User: The target is a DUF4176 domain-containing protein from Lactobacillales.

Target sequence: MVESKQLLPLGSIVLLEEGLQKLIIVGRGAIYRDQVTQEEVFADYMGAIYPIGVNPETTIFFQNENIDRVIFRGFSDEEEERFMEVYGKWEQELTISKKRPE

Starting minibinder: SEEERREAIRLFEEILRRVKEEGTDAFKDEENRRIMKRASELYLRLYPGSPFAKAELKRDEPPVFSSEEEAEDYRQRAIRLVRKILERLR

The predicted pose of the binder on its target:
Amino acid sequence: MVESKQLLPLGSIVLLEEGLQKLIIVGRGAIYRDQVTQEEVFADYMGAIYPIGVNPETTIFFQNENIDRVIFRGFSDEEEERFMEVYGKWEQELTISKKRPE
Amino acid sequence: SEEERREAIRLFEEILRRVKEEGTDAFKDEENRRIMKRASELYLRLYPGSPFAKAELKRDEPPVFSSEEEAEDYRQRAIRLVRKILERLR
Repeated sequence: MVESKQLLPLGSIVLLEEGLQKLIIVGRGAIYRDQVTQEEVFADYMGAIYPIGVNPETTIFFQNENIDRVIFRGFSDEEEERFMEVYGKWEQELTISKKRPE
Repeated sequence: SEEERREAIRLFEEILRRVKEEGTDAFKDEENRRIMKRASELYLRLYPGSPFAKAELKRDEPPVFSSEEEAEDYRQRAIRLVRKILERLR
């Protein structure tokens, strides 16, 4: 299967379509329970507010489609390439069983 | 609730007016920041997944800009975003 989705590396800094604050990507491929709907939701990214960083109370989940602008693309090397291969297989199996928010 | 929606509309309309009239200084004004925080609280209740509202509720300090160009870009982004939010609410 031709994989059309590409994720930004950890440490990338972005602006979202519906956001004013820069976010730094600190996680990818998260499954979490939406506190309002109580449904499990798949998110491409877990972000933190730049420059503050990770704080237990400041996690923002979002999708590739939410990104308006990439301010800085994070570091990527051979380890990232290997990870993305494994991630793609994992995501395909997961996506079959769970819906991603649009 | 419908009351919360109407209040959110009023607050975002006020934000839009102030940002347009006061230029980039609007983002440092304490009353404007308080209005934005309240508007964001209401918006998050109506749209719980909003990255905008989540981030604004966690903002403790005014935004800091490296240049007037960056500040103006931010202001234009804020105007665009608030207009989109108002379209959604109305």

All structures and outcomes here are computed predictions, not experimental measurements.

Does mutating the binder with R59E and D73E weaken or strengthen binding?

Reply: It weakens predicted binding, so the starting design remains the incumbent, the best so far. Loop position 59 still touches target Q21, but binder A55 and E56 lose their hydrogen bonds to it. In helix 5, D73's salt bridge with target R69 fades to a glancing contact, although E73 keeps the charge. Either mutation could be responsible.

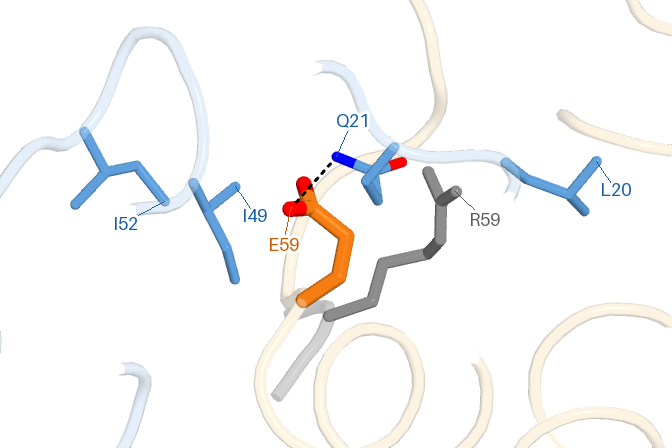
R59E near target Q21, I49 and I52, with the old side chain gray, the new one orange and target residues blue. Dashes in these pictures mark polar contacts in a single prediction; the description keeps to bonds found in a majority of the models.

User: True or false: compared with the incumbent, F52I changes binding very little.

Reply: False; predicted binding deteriorates sharply. F52, in helix 4, rests against target L20 and makes a backbone hydrogen bond with target E18. The mutant has no reliable bound position. Isoleucine is also hydrophobic, so the ring's shape may be what matters.

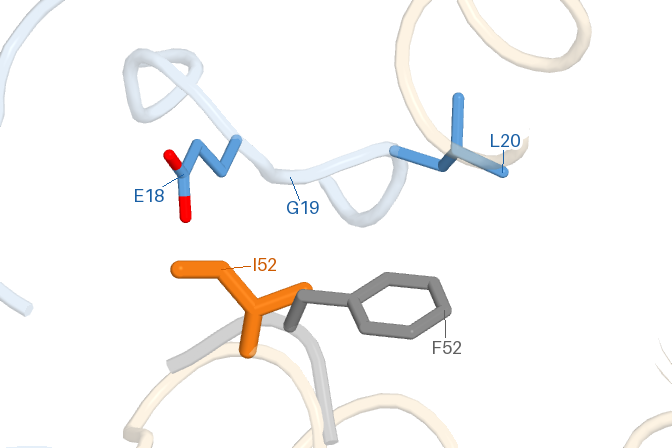
F52I beside target E18, G19 and L20.

User: Does the F52Q mutant bind more tightly than the incumbent?

Reply: No, much less tightly, by prediction. Q52 lies along target L16 through G19 and hydrogen-bonds to E17's backbone, but gives up F52's L20 contact and backbone bond to E18. The hydrogen bonds to target Q21 also go. Both substitutions suggest that the aromatic ring helps seat helix 4.

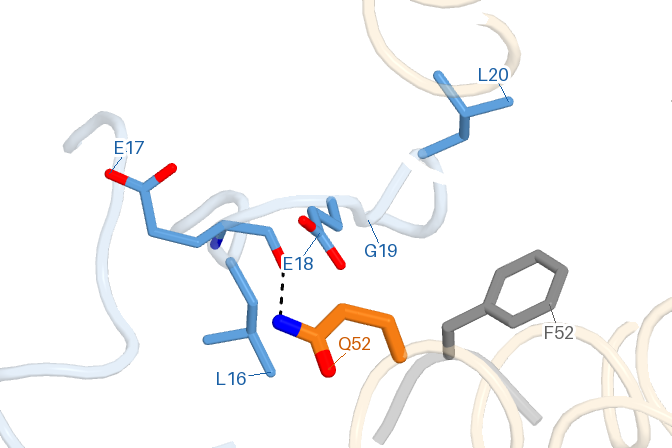
F52Q alongside target L16 through L20.

User: Would A78R with R80K strengthen the binder's grip?

Reply: No, the predicted grip is far weaker, with no dependable pose. In the incumbent's helix 5, A78 sits against target L20 and R80 forms a salt bridge with target D68. A long, charged arginine may not fit where alanine does, but the lysine's effect cannot be separated out.

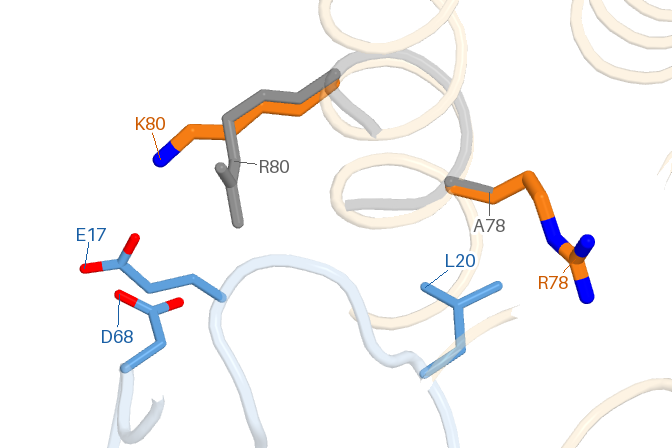
A78R and R80K with target E17, L20 and D68.

User: Is it true that K54N with E56T would leave binding unaffected?

Reply: No, predicted binding drops steeply. Both lie in helix 4. K54 leans on target I60, which the shorter asparagine no longer does, and T56 touches target L20 in place of E56's hydrogen bond to Q21. Binder P48 and P51 also lose target V36 and L16, respectively, suggesting that this stretch shifts.

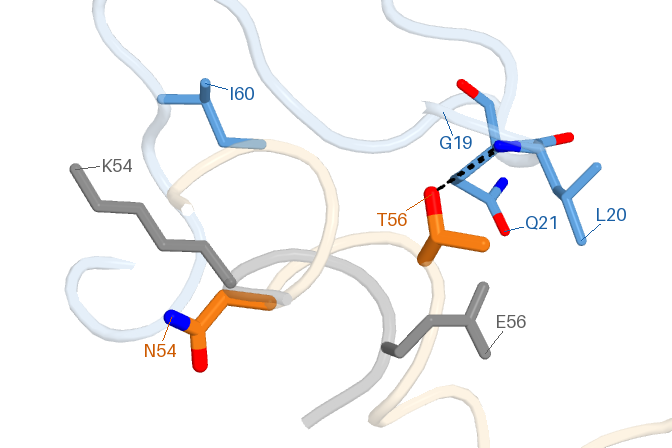
E56T and K54N near target G19, L20, Q21 and I60.

User: Would R59L with R88H make a stronger or a weaker candidate?

Reply: Much weaker, the prediction suggests. L59 still meets target Q21, but binder A55 loses its hold on that residue. In helix 5, R88's salt bridge with target E18 disappears, as might be expected of a shorter, mostly neutral histidine. A new salt bridge from binder E70 to target K22 does not compensate.

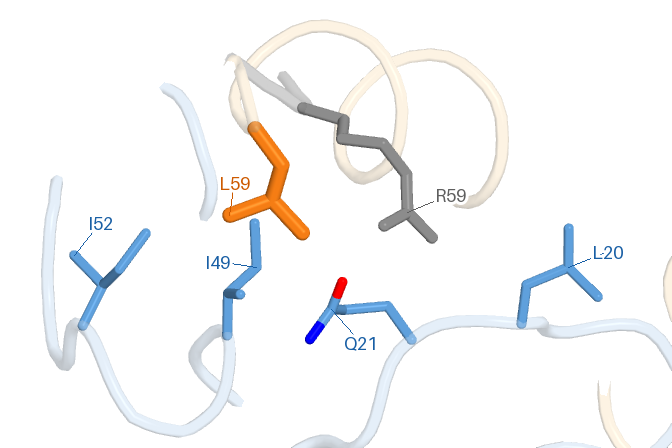
R59L near target L20, Q21, I49 and I52.

User: Does R59E with A78L weaken or strengthen binding?

Reply: It weakens predicted binding. L78 keeps alanine's contact with target L20, while E59 only grazes target Q21 and I52. As in the earlier R59E mutant, binder A55 and E56 lose their hydrogen bonds to Q21, which casts suspicion on position 59 without clearing L78.

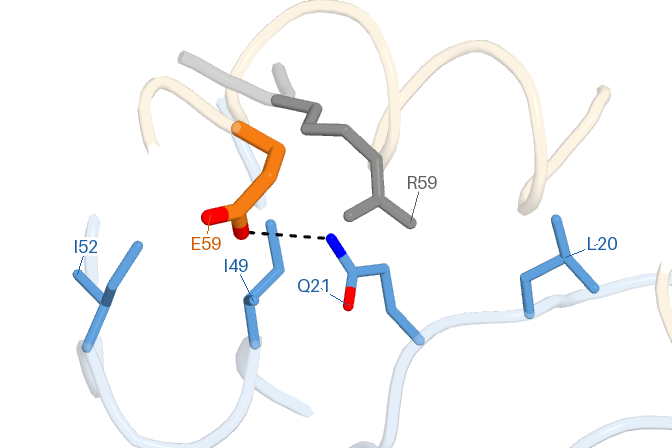
R59E beside target L20, Q21, I49 and I52.

User: True or false: K84R changes binding very little.

Reply: True, as modelled. Either side chain reaches from helix 5 to form a salt bridge with target E18, so a long, positive residue seems sufficient. With no gain, the incumbent keeps K84.

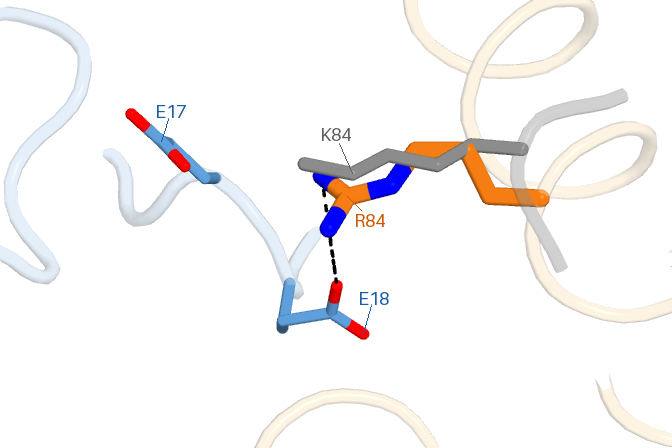
K84R next to target E17 and E18.

User: Does the R59F mutant bind more tightly than the incumbent?

Reply: No, it is expected to bind less tightly. R59 lies against target Q21, whereas F59 finds no lasting contact, and the hydrogen bonds from binder A55 and E56 to Q21 vanish. Every replacement at 59 accompanies loss of the A55 bond, so arginine may help hold this polar patch together.

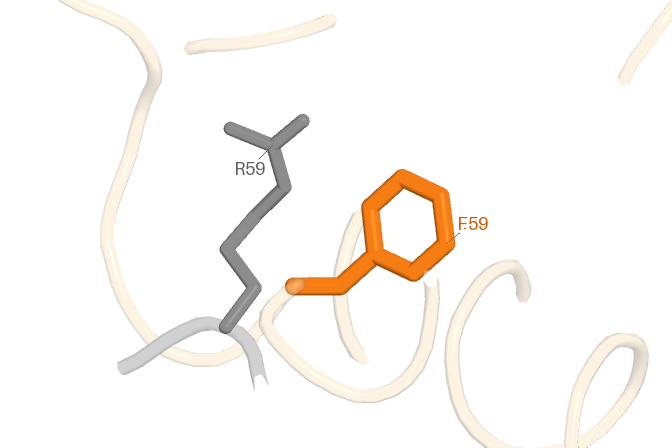
R59F, with the old binder laid onto the new pose and no target residue close enough to draw.

User: Would Y43K with A55L strengthen the grip?

Reply: No, it weakens the modelled grip. Position 43, in helix 3, stays clear of the target with either residue. In helix 4, L55 reaches hydrophobic target I49 and I60 but loses A55's backbone hydrogen bond to Q21. Binder P48, P51 and E56 lose contacts too. Y43K could act through the binder's fold, so the leucine's own effect is unclear.

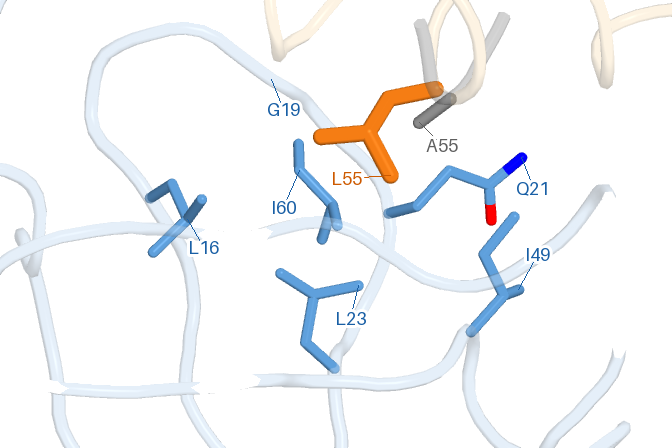
A55L among target L16, G19, Q21, L23, I49 and I60.

User: Is it true that R88F would leave binding unaffected?

Reply: No, predicted binding falls heavily, and the mutant has no convincing placement on the target. Phenylalanine cannot replace R88's salt bridge with target E18. Together with the histidine mutant, this suggests that position 88 needs a positive charge.

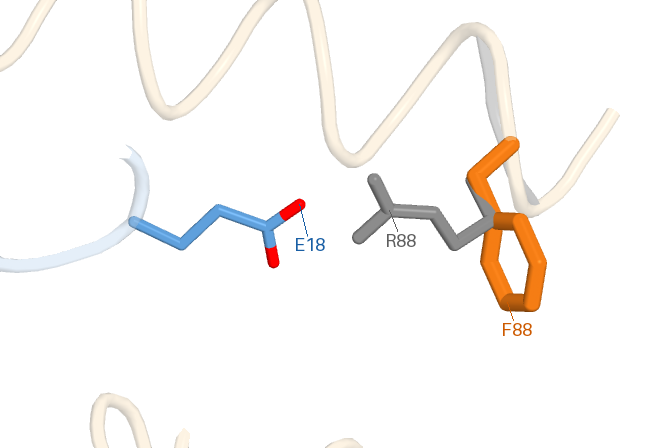
R88F near target E18, with the mutant laid onto the incumbent's pose.

User: Would P51L make a stronger or a weaker candidate?

Reply: Stronger, by prediction, and it becomes the incumbent. In helix 4, P51 touches target L16 and I60. Leucine keeps L16 and extends to target N66, while binder K58 picks up I60. The longer side chain may fill this partly hydrophobic surface better.

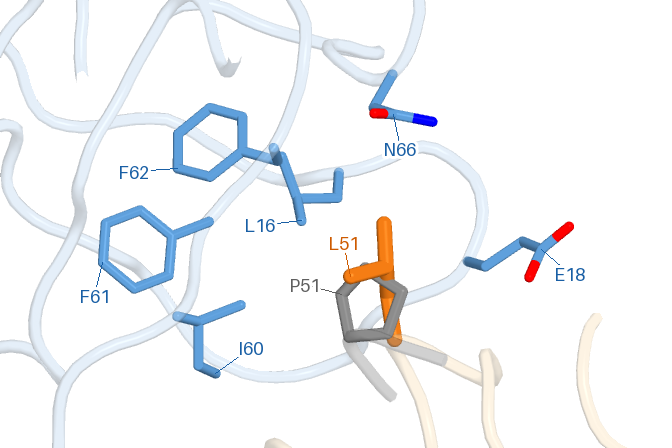
P51L near target L16, I60, F61, F62 and N66.

User: Does R77N weaken or strengthen the new incumbent's binding?

Reply: It weakens predicted binding. From helix 5, R77 lies against target L15 and L20, hydrogen-bonds to the backbone of L16 and G19, and forms a salt bridge with D68, despite the like charge of nearby R69. Asparagine merely brushes L20 and R69, apparently lacking the reach and charge for that network.

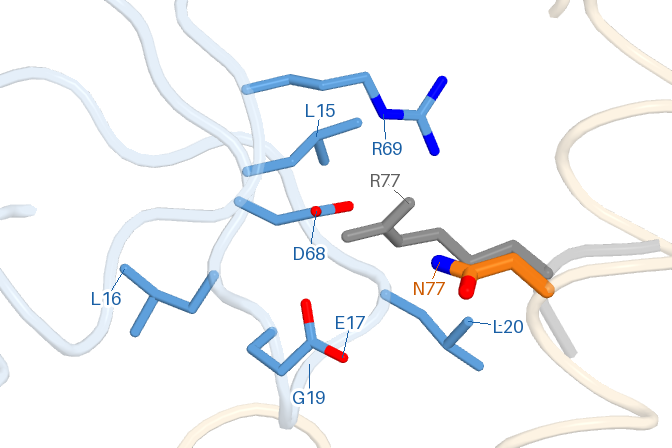
R77N with target L15, L16, G19, L20, D68 and R69.

User: True or false: A78L alone changes binding very little.

Reply: False; predicted binding deteriorates. Both alanine and leucine touch target L20, so the contacts do not explain the loss. Since every larger residue tried at 78 appears in a poorer mutant, space may be tight.

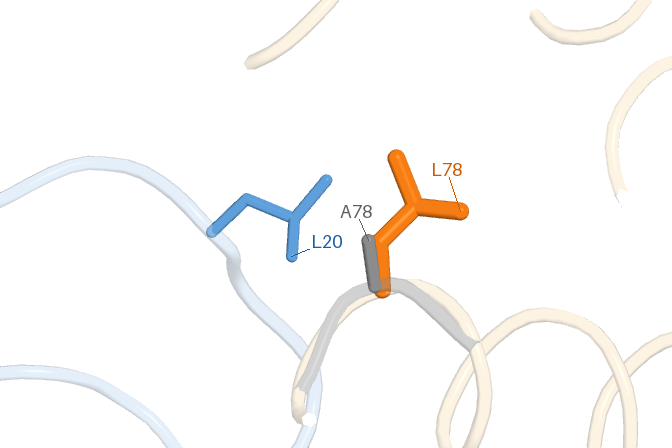
A78L against target L20.

User: Does the mutant with E70Y and R77Q bind more tightly than the incumbent?

Reply: No, far less tightly in the prediction, which yields no trustworthy pose. These helix 5 mutations remove the charges behind E70's salt bridge with target K22 and R77's with target D68. The result fits a need for arginine at 77, though E70Y may contribute.

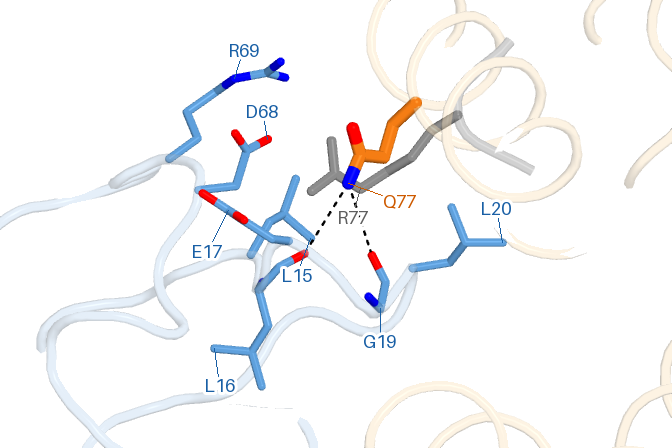
R77Q near target L15, L16, G19, L20, D68 and R69.

User: Would L51P with Y74K strengthen the grip?

Reply: No, the computed grip is far weaker, and the bound arrangement is uncertain. L51P undoes the leucine that reaches target N66, but proline allows a defined interface in the starting design. That implicates Y74K in helix 5, which swaps an aromatic ring against target L20 for a charged side chain probably ill suited to it.

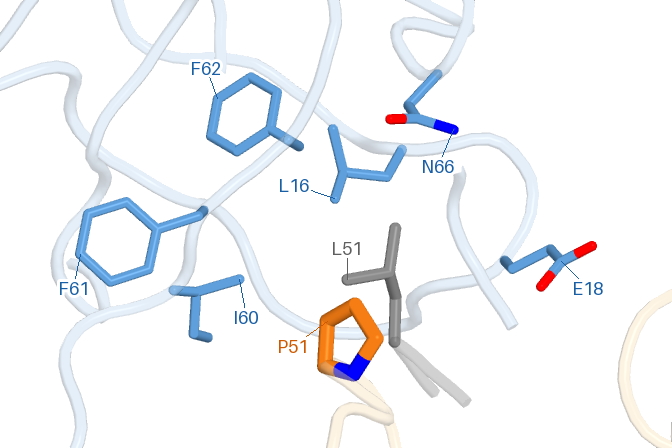
L51P near target L16, I60, F61, F62 and N66.

User: Is it true that L51H with A55L would leave binding unaffected?

Reply: No, predicted binding rises, and this mutant becomes the incumbent. H51 keeps target L16 and N66, adds I60, F62 and P101, and hydrogen-bonds to the backbone of F61, which leucine's side chain cannot do. L55 nestles against hydrophobic target L23, I49 and I60, this time retaining the backbone bond to Q21. Neither mutation is tested alone, and A55L fares worse alongside Y43K, so the credit belongs to the pair.

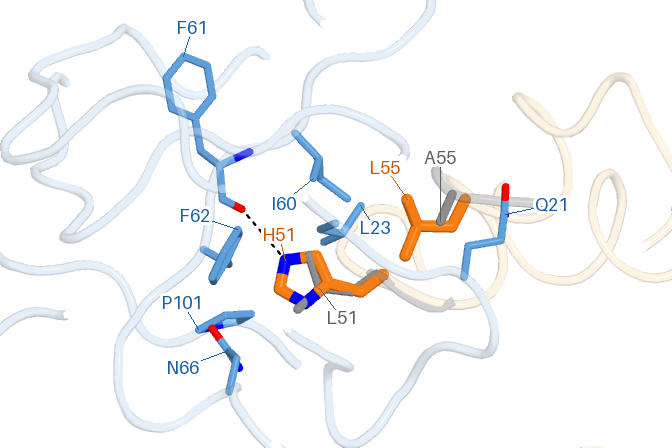
L51H and A55L among target Q21, L23, I60, F61, F62, N66 and P101.

User: Would E56S make a stronger or a weaker candidate?

Reply: Weaker, the prediction suggests. In this incumbent, E56 only skims target L20 and Q21, and serine loses even that. Binder F52 also parts from L20, and binder K54 comes near the like charge of target K99. Glutamate may therefore help position helix 4 despite its slight direct contact.

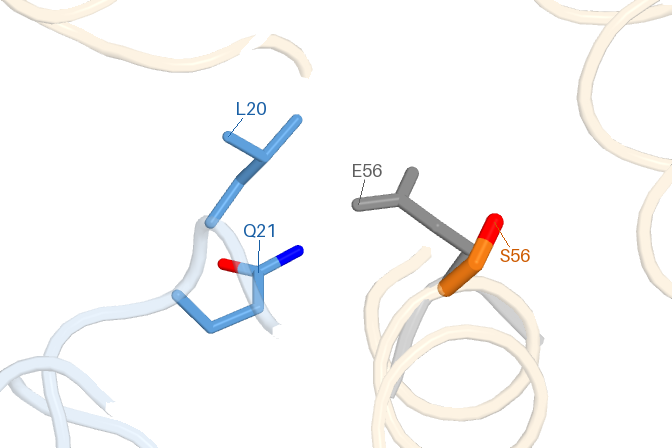
E56S near target L20 and Q21.

User: Which design is best overall, and what does this target want from a binder?

Reply: The best is the starting design with P51H and A55L, which has a confidently modelled interface and is predicted to bind far better than the start.

Final sequence: SEEERREAIRLFEEILRRVKEEGTDAFKDEENRRIMKRASELYLRLYPGSHFAKLELKRDEPPVFSSEEEAEDYRQRAIRLVRKILERLR

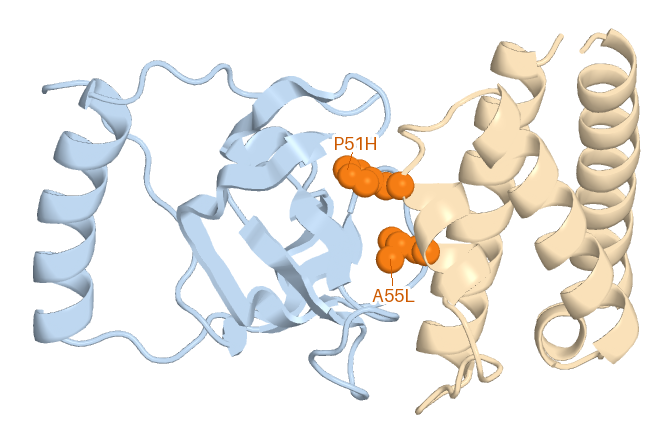
The final complex, with the target pale blue, the binder pale orange and side chains that differ from the start as orange spheres.

The predictions favor a binder that covers target L20 with aromatic F52 and Y74, small A78 and hydrophobic L81. In helix 4, they favor histidine at 51, combining contact with a hydrogen bond to target F61's backbone, together with leucine at 55 against target L23, I49 and I60. E56 and R59 are best retained near target Q21.

Along helix 5, they favor long, positive side chains: R77 for target D68 and the backbone of L16 and G19, lysine or arginine at 84 for target E18, and R88, which pairs with target E18 initially and E102 in the final design. D73 and R80 add salt bridges with target R69 and E17, though neither is tested alone.

They disfavor removing the rings at 52 or 74, enlarging 78, shortening 56, and replacing the arginines at 59, 77 or 88.